Researcher: What surface does the binder cover on this tRNA methyltransferase from Bacillota?

Target: MSTFIKGLIKNKLKQISVDELVNYGKEYGFTLTQTEAKQIINYLHQKPIDPFTSNGREVMFRDLARITDLETARKAQKVFYKLIKSYGVEHLFDE

Starting binder: MSIDALIEQGRQDLKRARKQFRKAGGRISAKARVDSLERIFGRAYRKIKRQVAREFPGLSPAEQEARTMAAVQRLFDKFLALP

Here is the predicted structure of the unmutated complex.
Amino acid sequence: MSTFIKGLIKNKLKQISVDELVNYGKEYGFTLTQTEAKQIINYLHQKPIDPFTSNGREVMFRDLARITDLETARKAQKVFYKLIKSYGVEHLFDE
Amino acid sequence: MSIDALIEQGRQDLKRARKQFRKAGGRISAKARVDSLERIFGRAYRKIKRQVAREFPGLSPAEQEARTMAAVQRLFDKFLALP
């Protein structure tokens, strides 16, 4: 039933800028370098992602760890979960 | 009403909903919160779609929809930027 907001989230992940991602990191208490943010964004643009299922998230964060490093992937994961909780949309991610 | 004004109306609706969710905490279910957000975005979409059709009647239906969805995406960006 919640397909409209899911589409908006997926589009945002495909369109997020380096500056936006860096700012989210700062807001949630960690620093992403410009290089790290660019690597994450390139991954999001090039690969099919499924952030709404547990398996899709696991693959996504494993790929990010391989592309960058484990600490960067952990930072990205923390930002992601804090954002979805902060905006009250965690129900969309129960799959 | 202009498309920008409709986006701002939606932002105010989202701001109020977010404030209500924070005050209510666990008394509102996660599903009810998402359902409320879906209603707000749905209303904004319908209003913007009508206004796009009025302002750009010469565009194809696909082009009108693209403009409508671009505006709804702008509203989503504003929702993410709320404190």
């Amino acid at each position: 039933m919640s397909t409209f907001i899911k589409g908006l989230i997926k589009n945002k992940l495909k369109q997020i800028s380096v500056d936006e991602l860096v700012n989210y990191g700062k807001e949630y208490g960690f620093t992403l370098t410009q290089t790290e943010a660019k690597q994450i964004i390139n991954y999001l643009h090039q690969k099919p992602i499924d952030p709404f299922t547990s398996n899709g998230r696991e693959v996504m964060f494993r790929d990010l760890a391989r592309i960058t490093d484990l600490e960067t992937a952990r930072k990205a994961q923390k930002v992601f979960y804090k954002l979805i909780k902060s905006y009250g949309v965690e129900h969309l991610f129960d799959e | 009403m202009s498309i920008d004004a409709l986006i701002e109306q939606g932002r105010q609706d989202l701001k109020r909903a977010r404030k209500q969710f924070r005050k209510a905490g666990g008394r509102i279910s996660a599903k009810a919160r998402v359902d409320s957000l879906e209603r707000i975005f749905g209303r904004a979409y319908r209003k913007i779609k009508r206004q796009v059709a009025r302002e750009f009647p010469g565009l194809s239906p696909a082009e009108q929809e693209a403009r409508t969805m671009a505006a709804v995406q702008r509203l989503f960006d504003k929702f993410l930027a709320l404190p």

Modeller: It covers two mostly helical stretches: F4, I5, L8, I9 and K12 near the target's N-terminus, and S86 to L92 near its C-terminus. The binder's second and third helices make most of the contact. All structures and binding effects here are computed predictions, not measurements. Each mutant carries swaps in the binder and is compared with the parent sequence, the best design so far.

Researcher: What does K31→E/E38→R do, in helix 2?

Modeller: It ranks worse. Position 31 still touches target H91. Binder E38 lay against target S2, F4 and I5 and hydrogen-bonded to the I5 backbone, whereas arginine reaches only M1. Binder R18 also loses its hydrogen bond to target S86. Arginine may suit that helix start poorly, since exposed backbone NH groups favor acceptors.

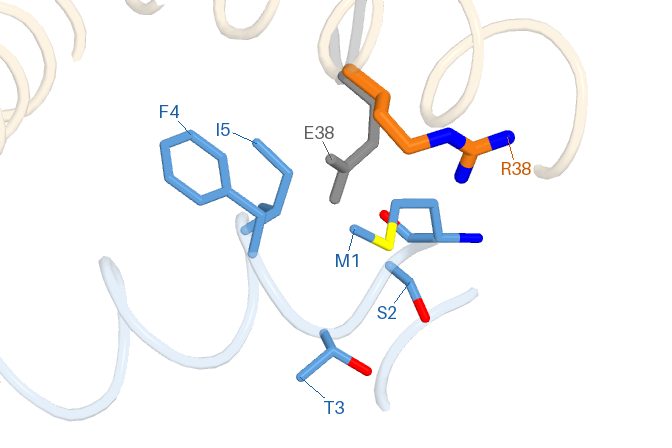
E38→R beside target M1 to I5, with the old side chain gray, the new one orange and the target blue. These views use one predicted model apiece and draw its polar contacts as dashes; a bond that most other predictions lack is treated as absent in the text.

Researcher: And E38→K/F76→A/L80→N?

Modeller: This mutant ranks far worse, with no reliable placement on the target. In helix 3, F76 covered target L8, I9 and K12, and L80 met K12 and Y87. Stripping that nonpolar surface is a plausible cause, though the charge reversal could contribute.

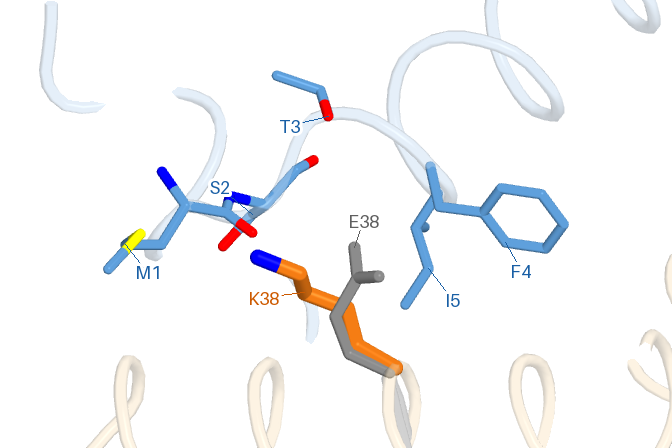
E38→K, overlaid on the parent's pose, near target M1 to I5.

Researcher: What about A30→S alone?

Modeller: It is predicted to boost binding and becomes the parent sequence. Alanine only grazed target H91. Serine sits against it and hydrogen-bonds to the backbone of target G88, E90 and H91. A small hydroxyl apparently suits this turn, outweighing the loss of binder R18's bond to target S86.

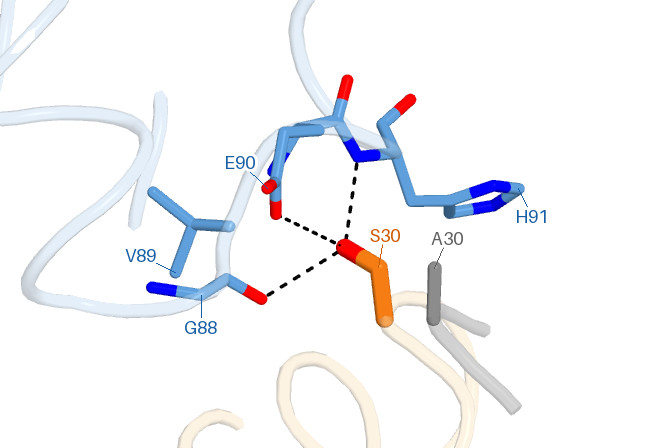
A30→S beside target G88 to H91.

Researcher: How does E38→Q fare?

Modeller: The ranking is about unchanged, so E38 stays. Glutamine keeps contact with target I5 but gives up F4 and the backbone hydrogen bond. Neither that bond nor the negative charge seems essential.

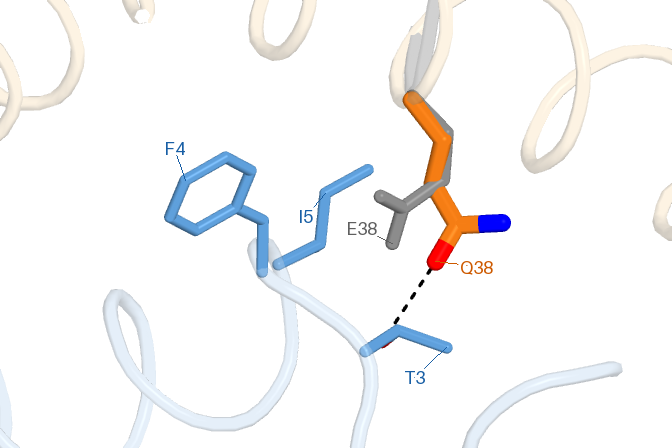
E38→Q with target T3, F4 and I5.

Researcher: What happens with V34→I/F41→M?

Modeller: Predicted binding drops sharply. Isoleucine adds target H91 to valine's contacts with V89 and L92, while methionine keeps target F4 and I5 but loses L8. Binder F76 gains target I5, but S30 loses its bonds to the G88 and E90 backbone, and K31 leaves H91. Crowding at 34 or the missing ring at 41 could be responsible.

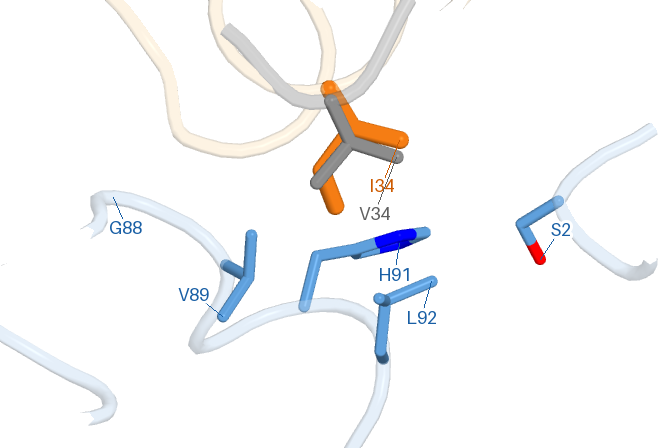
V34→I among target S2, G88, V89, H91 and L92.

Researcher: And E38→R/M69→T/L80→A?

Modeller: It ranks far worse, and the complex is too uncertain to read. Binder M69 touched target F4, and L80 spanned K12 and Y87. Shortening both probably thins the nonpolar contact, but arginine's share cannot be separated.

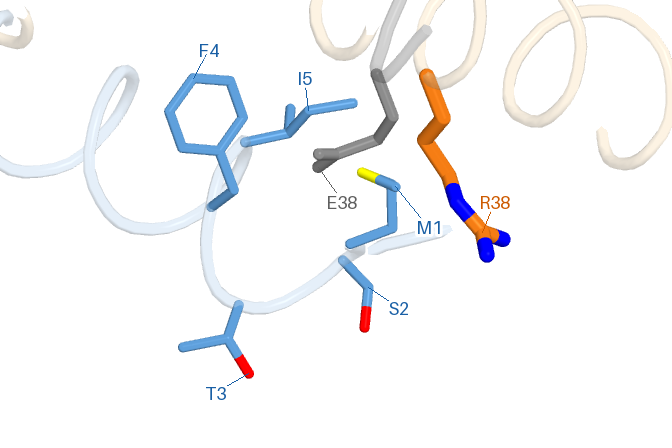
E38→R near target M1 to I5.

Researcher: Does G42→A matter?

Modeller: It makes no real difference to the ranking and is not kept. Glycine and alanine both merely brush target F4 from helix 2, so a methyl group seems too short to add much.

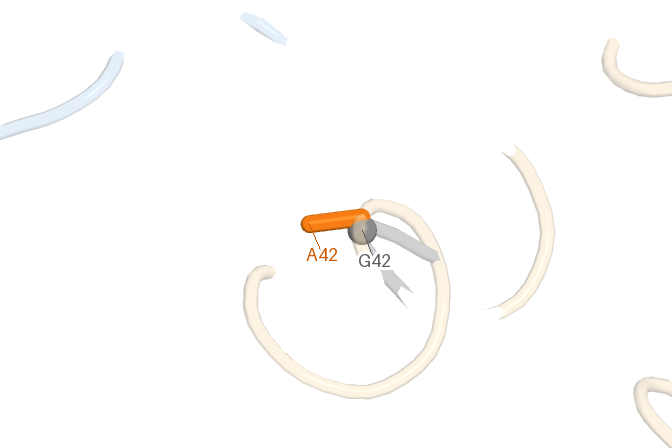
G42→A, with no target residue close enough to draw.

Researcher: What comes of Y45→R/F79→W?

Modeller: The mutant is predicted to bind better, and both swaps carry forward. The partners stay the same: target F4 for position 45 and target Y87 for 79. Tryptophan offers a broader ring and arginine can lie along an aromatic face, but the contacts don't reveal which helps.

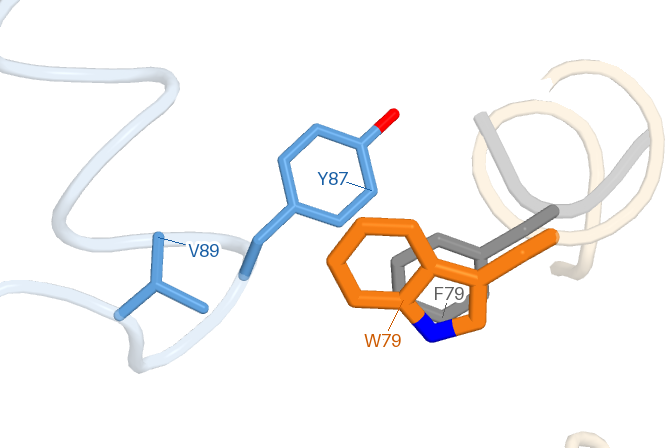
F79→W beside target Y87 and V89.

Researcher: How about R18→Y/S30→L/F76→L?

Modeller: It ranks far worse, without a dependable binding pose. Leucine at 30 cannot make serine's side-chain hydrogen bonds, and at 76 it offers less surface to target L8, I9 and K12. Tyrosine also replaces the helix 1 arginine that touched target Y87. Any of these could contribute.

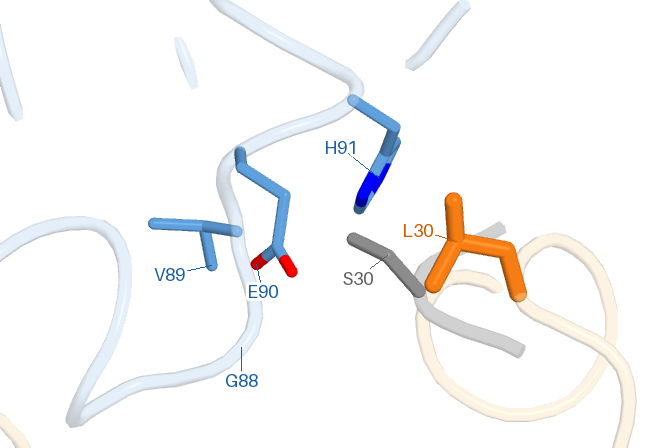
S30→L near target G88 to H91.

Researcher: And D13→P/G42→K/L80→M?

Modeller: These are predicted to boost binding, and all three enter the parent sequence. Lysine reaches target F4, which glycine did not steadily touch. Methionine preserves leucine's contacts with target K12 and Y87, including the backbone hydrogen bond to Y87. Position 13, in helix 1, has no lasting target contact either way. Lysine's reach is a plausible explanation, but no mutant isolates it.

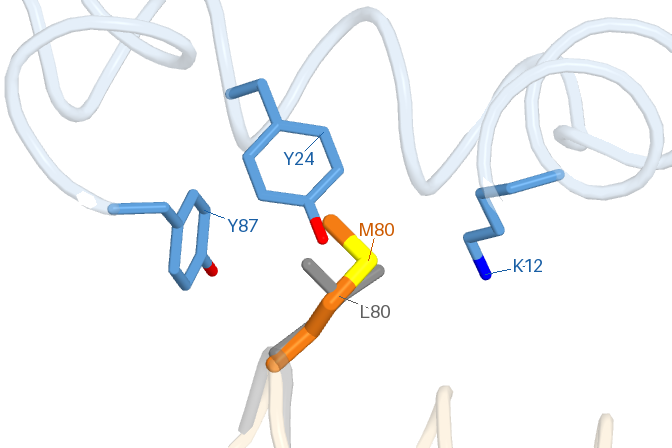
L80→M with target K12, Y24 and Y87.

Researcher: What does R18→V/K31→Q/R45→F give?

Modeller: A roughly equal ranking, so the parent sequence stands. Valine loses target Y87, glutamine still meets H91, and phenylalanine still meets F4. Binder L37 picks up target I5. These positions look tolerant, unless gains and losses cancel.

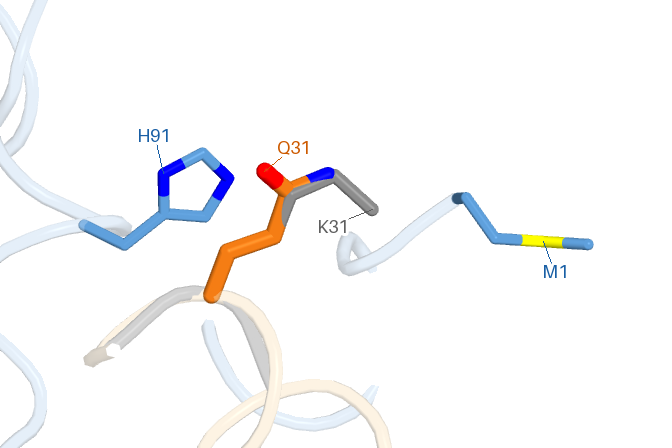
K31→Q near target M1 and H91.

Researcher: And M69→L by itself?

Modeller: Predicted binding holds level, and methionine is retained. Leucine only skims target F4, where methionine rested against it, suggesting that this helix 3 contact is a minor one.

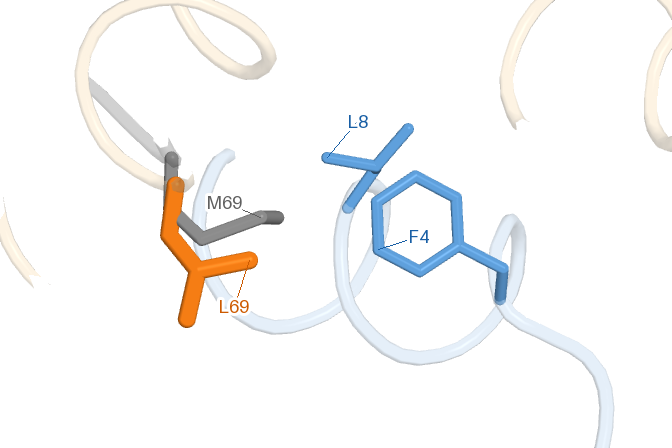
M69→L with target F4 and L8.

Researcher: How does L37→Y/F41→Y/K42→M do?

Modeller: It is predicted to bind far worse. Leucine 37 grazed target I5 and V89, and tyrosine now leans on V89. Position 41 keeps target F4, I5 and L8, and 42 keeps F4. The contacts don't explain the drop, although burying hydroxyls among nonpolar side chains could be costly.

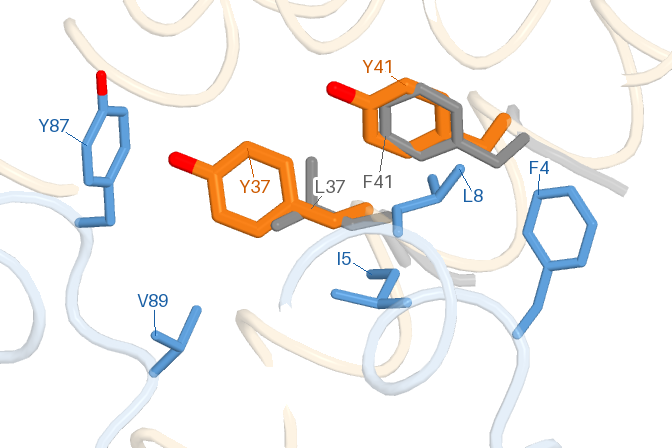
F41→Y/L37→Y among target F4, I5, L8, Y87 and V89.

Researcher: What about S30→E/E38→V/M80→V?

Modeller: This one ranks far worse, and no trustworthy complex emerges. Glutamate is longer than serine and cannot donate hydrogen bonds to the target's turn. Valine cannot replace E38's bonds to the target F4 and I5 backbone, and at 80 it may fall short of K12 and Y87. The blame cannot be apportioned.

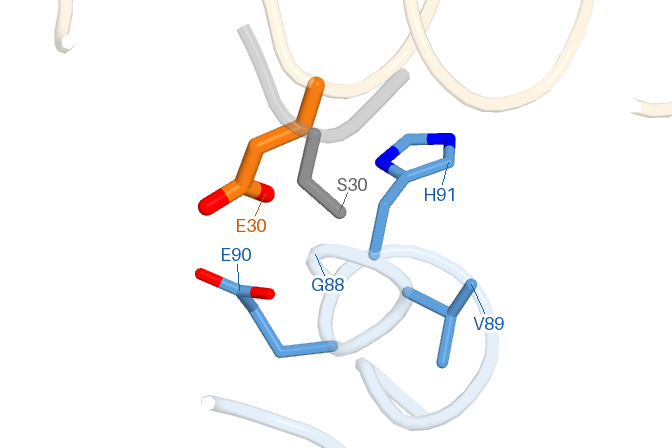
S30→E near target G88 to H91.

Researcher: And S30→P/Q73→L?

Modeller: The pair is predicted to diminish binding greatly. Proline still touches target H91 but makes none of serine's hydrogen bonds. Leucine, in helix 3, contacts target L8 and N11 without glutamine's bonds to the L8 backbone and N11. Binder R18 and M69 also lose their contacts, and E38 its bond to target I5. Removing polar anchors at both patches may loosen the whole fit.

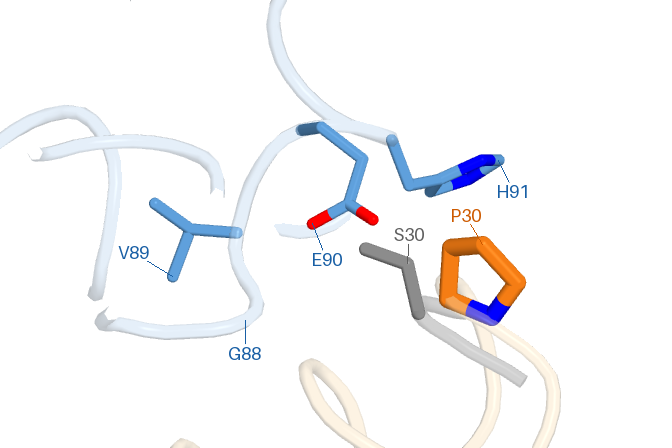
S30→P beside target G88 to H91.

Researcher: What follows from V34→Q/F41→A/R45→Y?

Modeller: A far worse ranking, with the binder's position left uncertain. Glutamine puts a polar group where valine met target V89 and L92, and alanine removes the ring covering F4, I5 and L8. Both are likelier causes than tyrosine at 45, which the starting design carries.

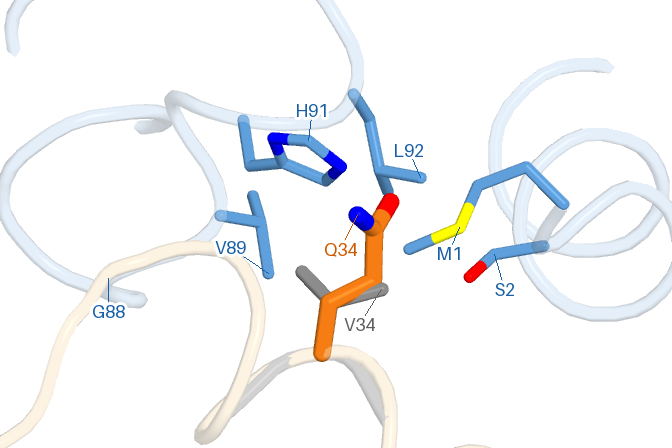
V34→Q, overlaid on the parent's pose, near target M1, S2, G88, V89, H91 and L92.

Researcher: And S30→T/K31→P/V72→A?

Modeller: It ranks about even and is not adopted. Threonine loses steady contact with the target, proline keeps H91, and alanine only brushes F4 and L8, which valine covered. Binder V34 leaves target V89, and E38 no longer rests against I5. However, binder S29 now hydrogen-bonds to the target G88 backbone, and both S29 and F21 touch G88, which may compensate.

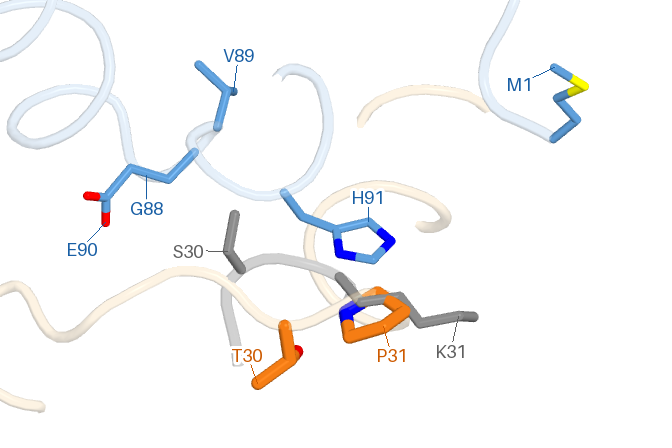
S30→T/K31→P near target M1 and G88 to H91.

Researcher: Which design comes out best overall?

Modeller: The one carrying D13→P/A30→S/G42→K/Y45→R/F79→W/L80→M. It ranks far better than the start, with a confidently predicted interface.

Final binder: MSIDALIEQGRQPLKRARKQFRKAGGRISSKARVDSLERIFKRARRKIKRQVAREFPGLSPAEQEARTMAAVQRLFDKWMALP

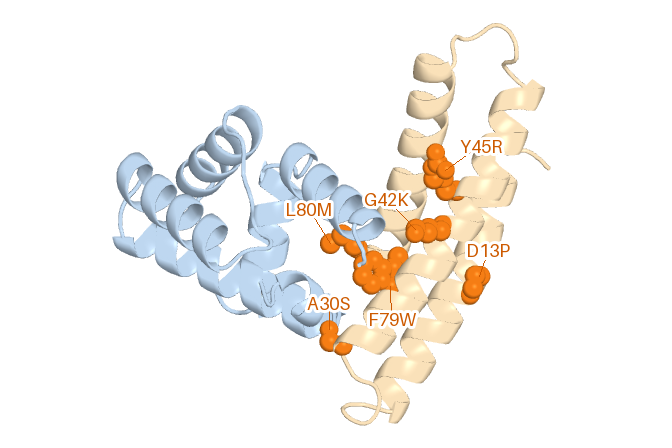
The final complex, target pale blue and binder pale orange, with side chains that differ from the start as orange spheres.

Researcher: So what does this target want from a binder?

Modeller: The predictions favor nonpolar cover on both patches. Binder F41 and F76 lie over the target's F4, I5, L8 and I9, with long side chains at 42 and 45 flanking F4. Binder V34 meets target V89 and L92, while an aromatic at 79 and leucine or methionine at 80 meet Y87.

They also favor polar anchors. Serine at 30, the only gain traced to a single swap, bonds to the target's G88 to H91 turn, though binder S29 may partly substitute. Binder Q73 bonds to target L8 and N11, and D77 pairs with K12. Glutamate or glutamine suits 38, and 18, 31, 45 and 69 appear to allow some variety.

The predictions argue against positive charge at 38, bulky residues at 30, replacing V34, F41 or F76, and shortening 80. Those warnings come from combined swaps, so each is an inference.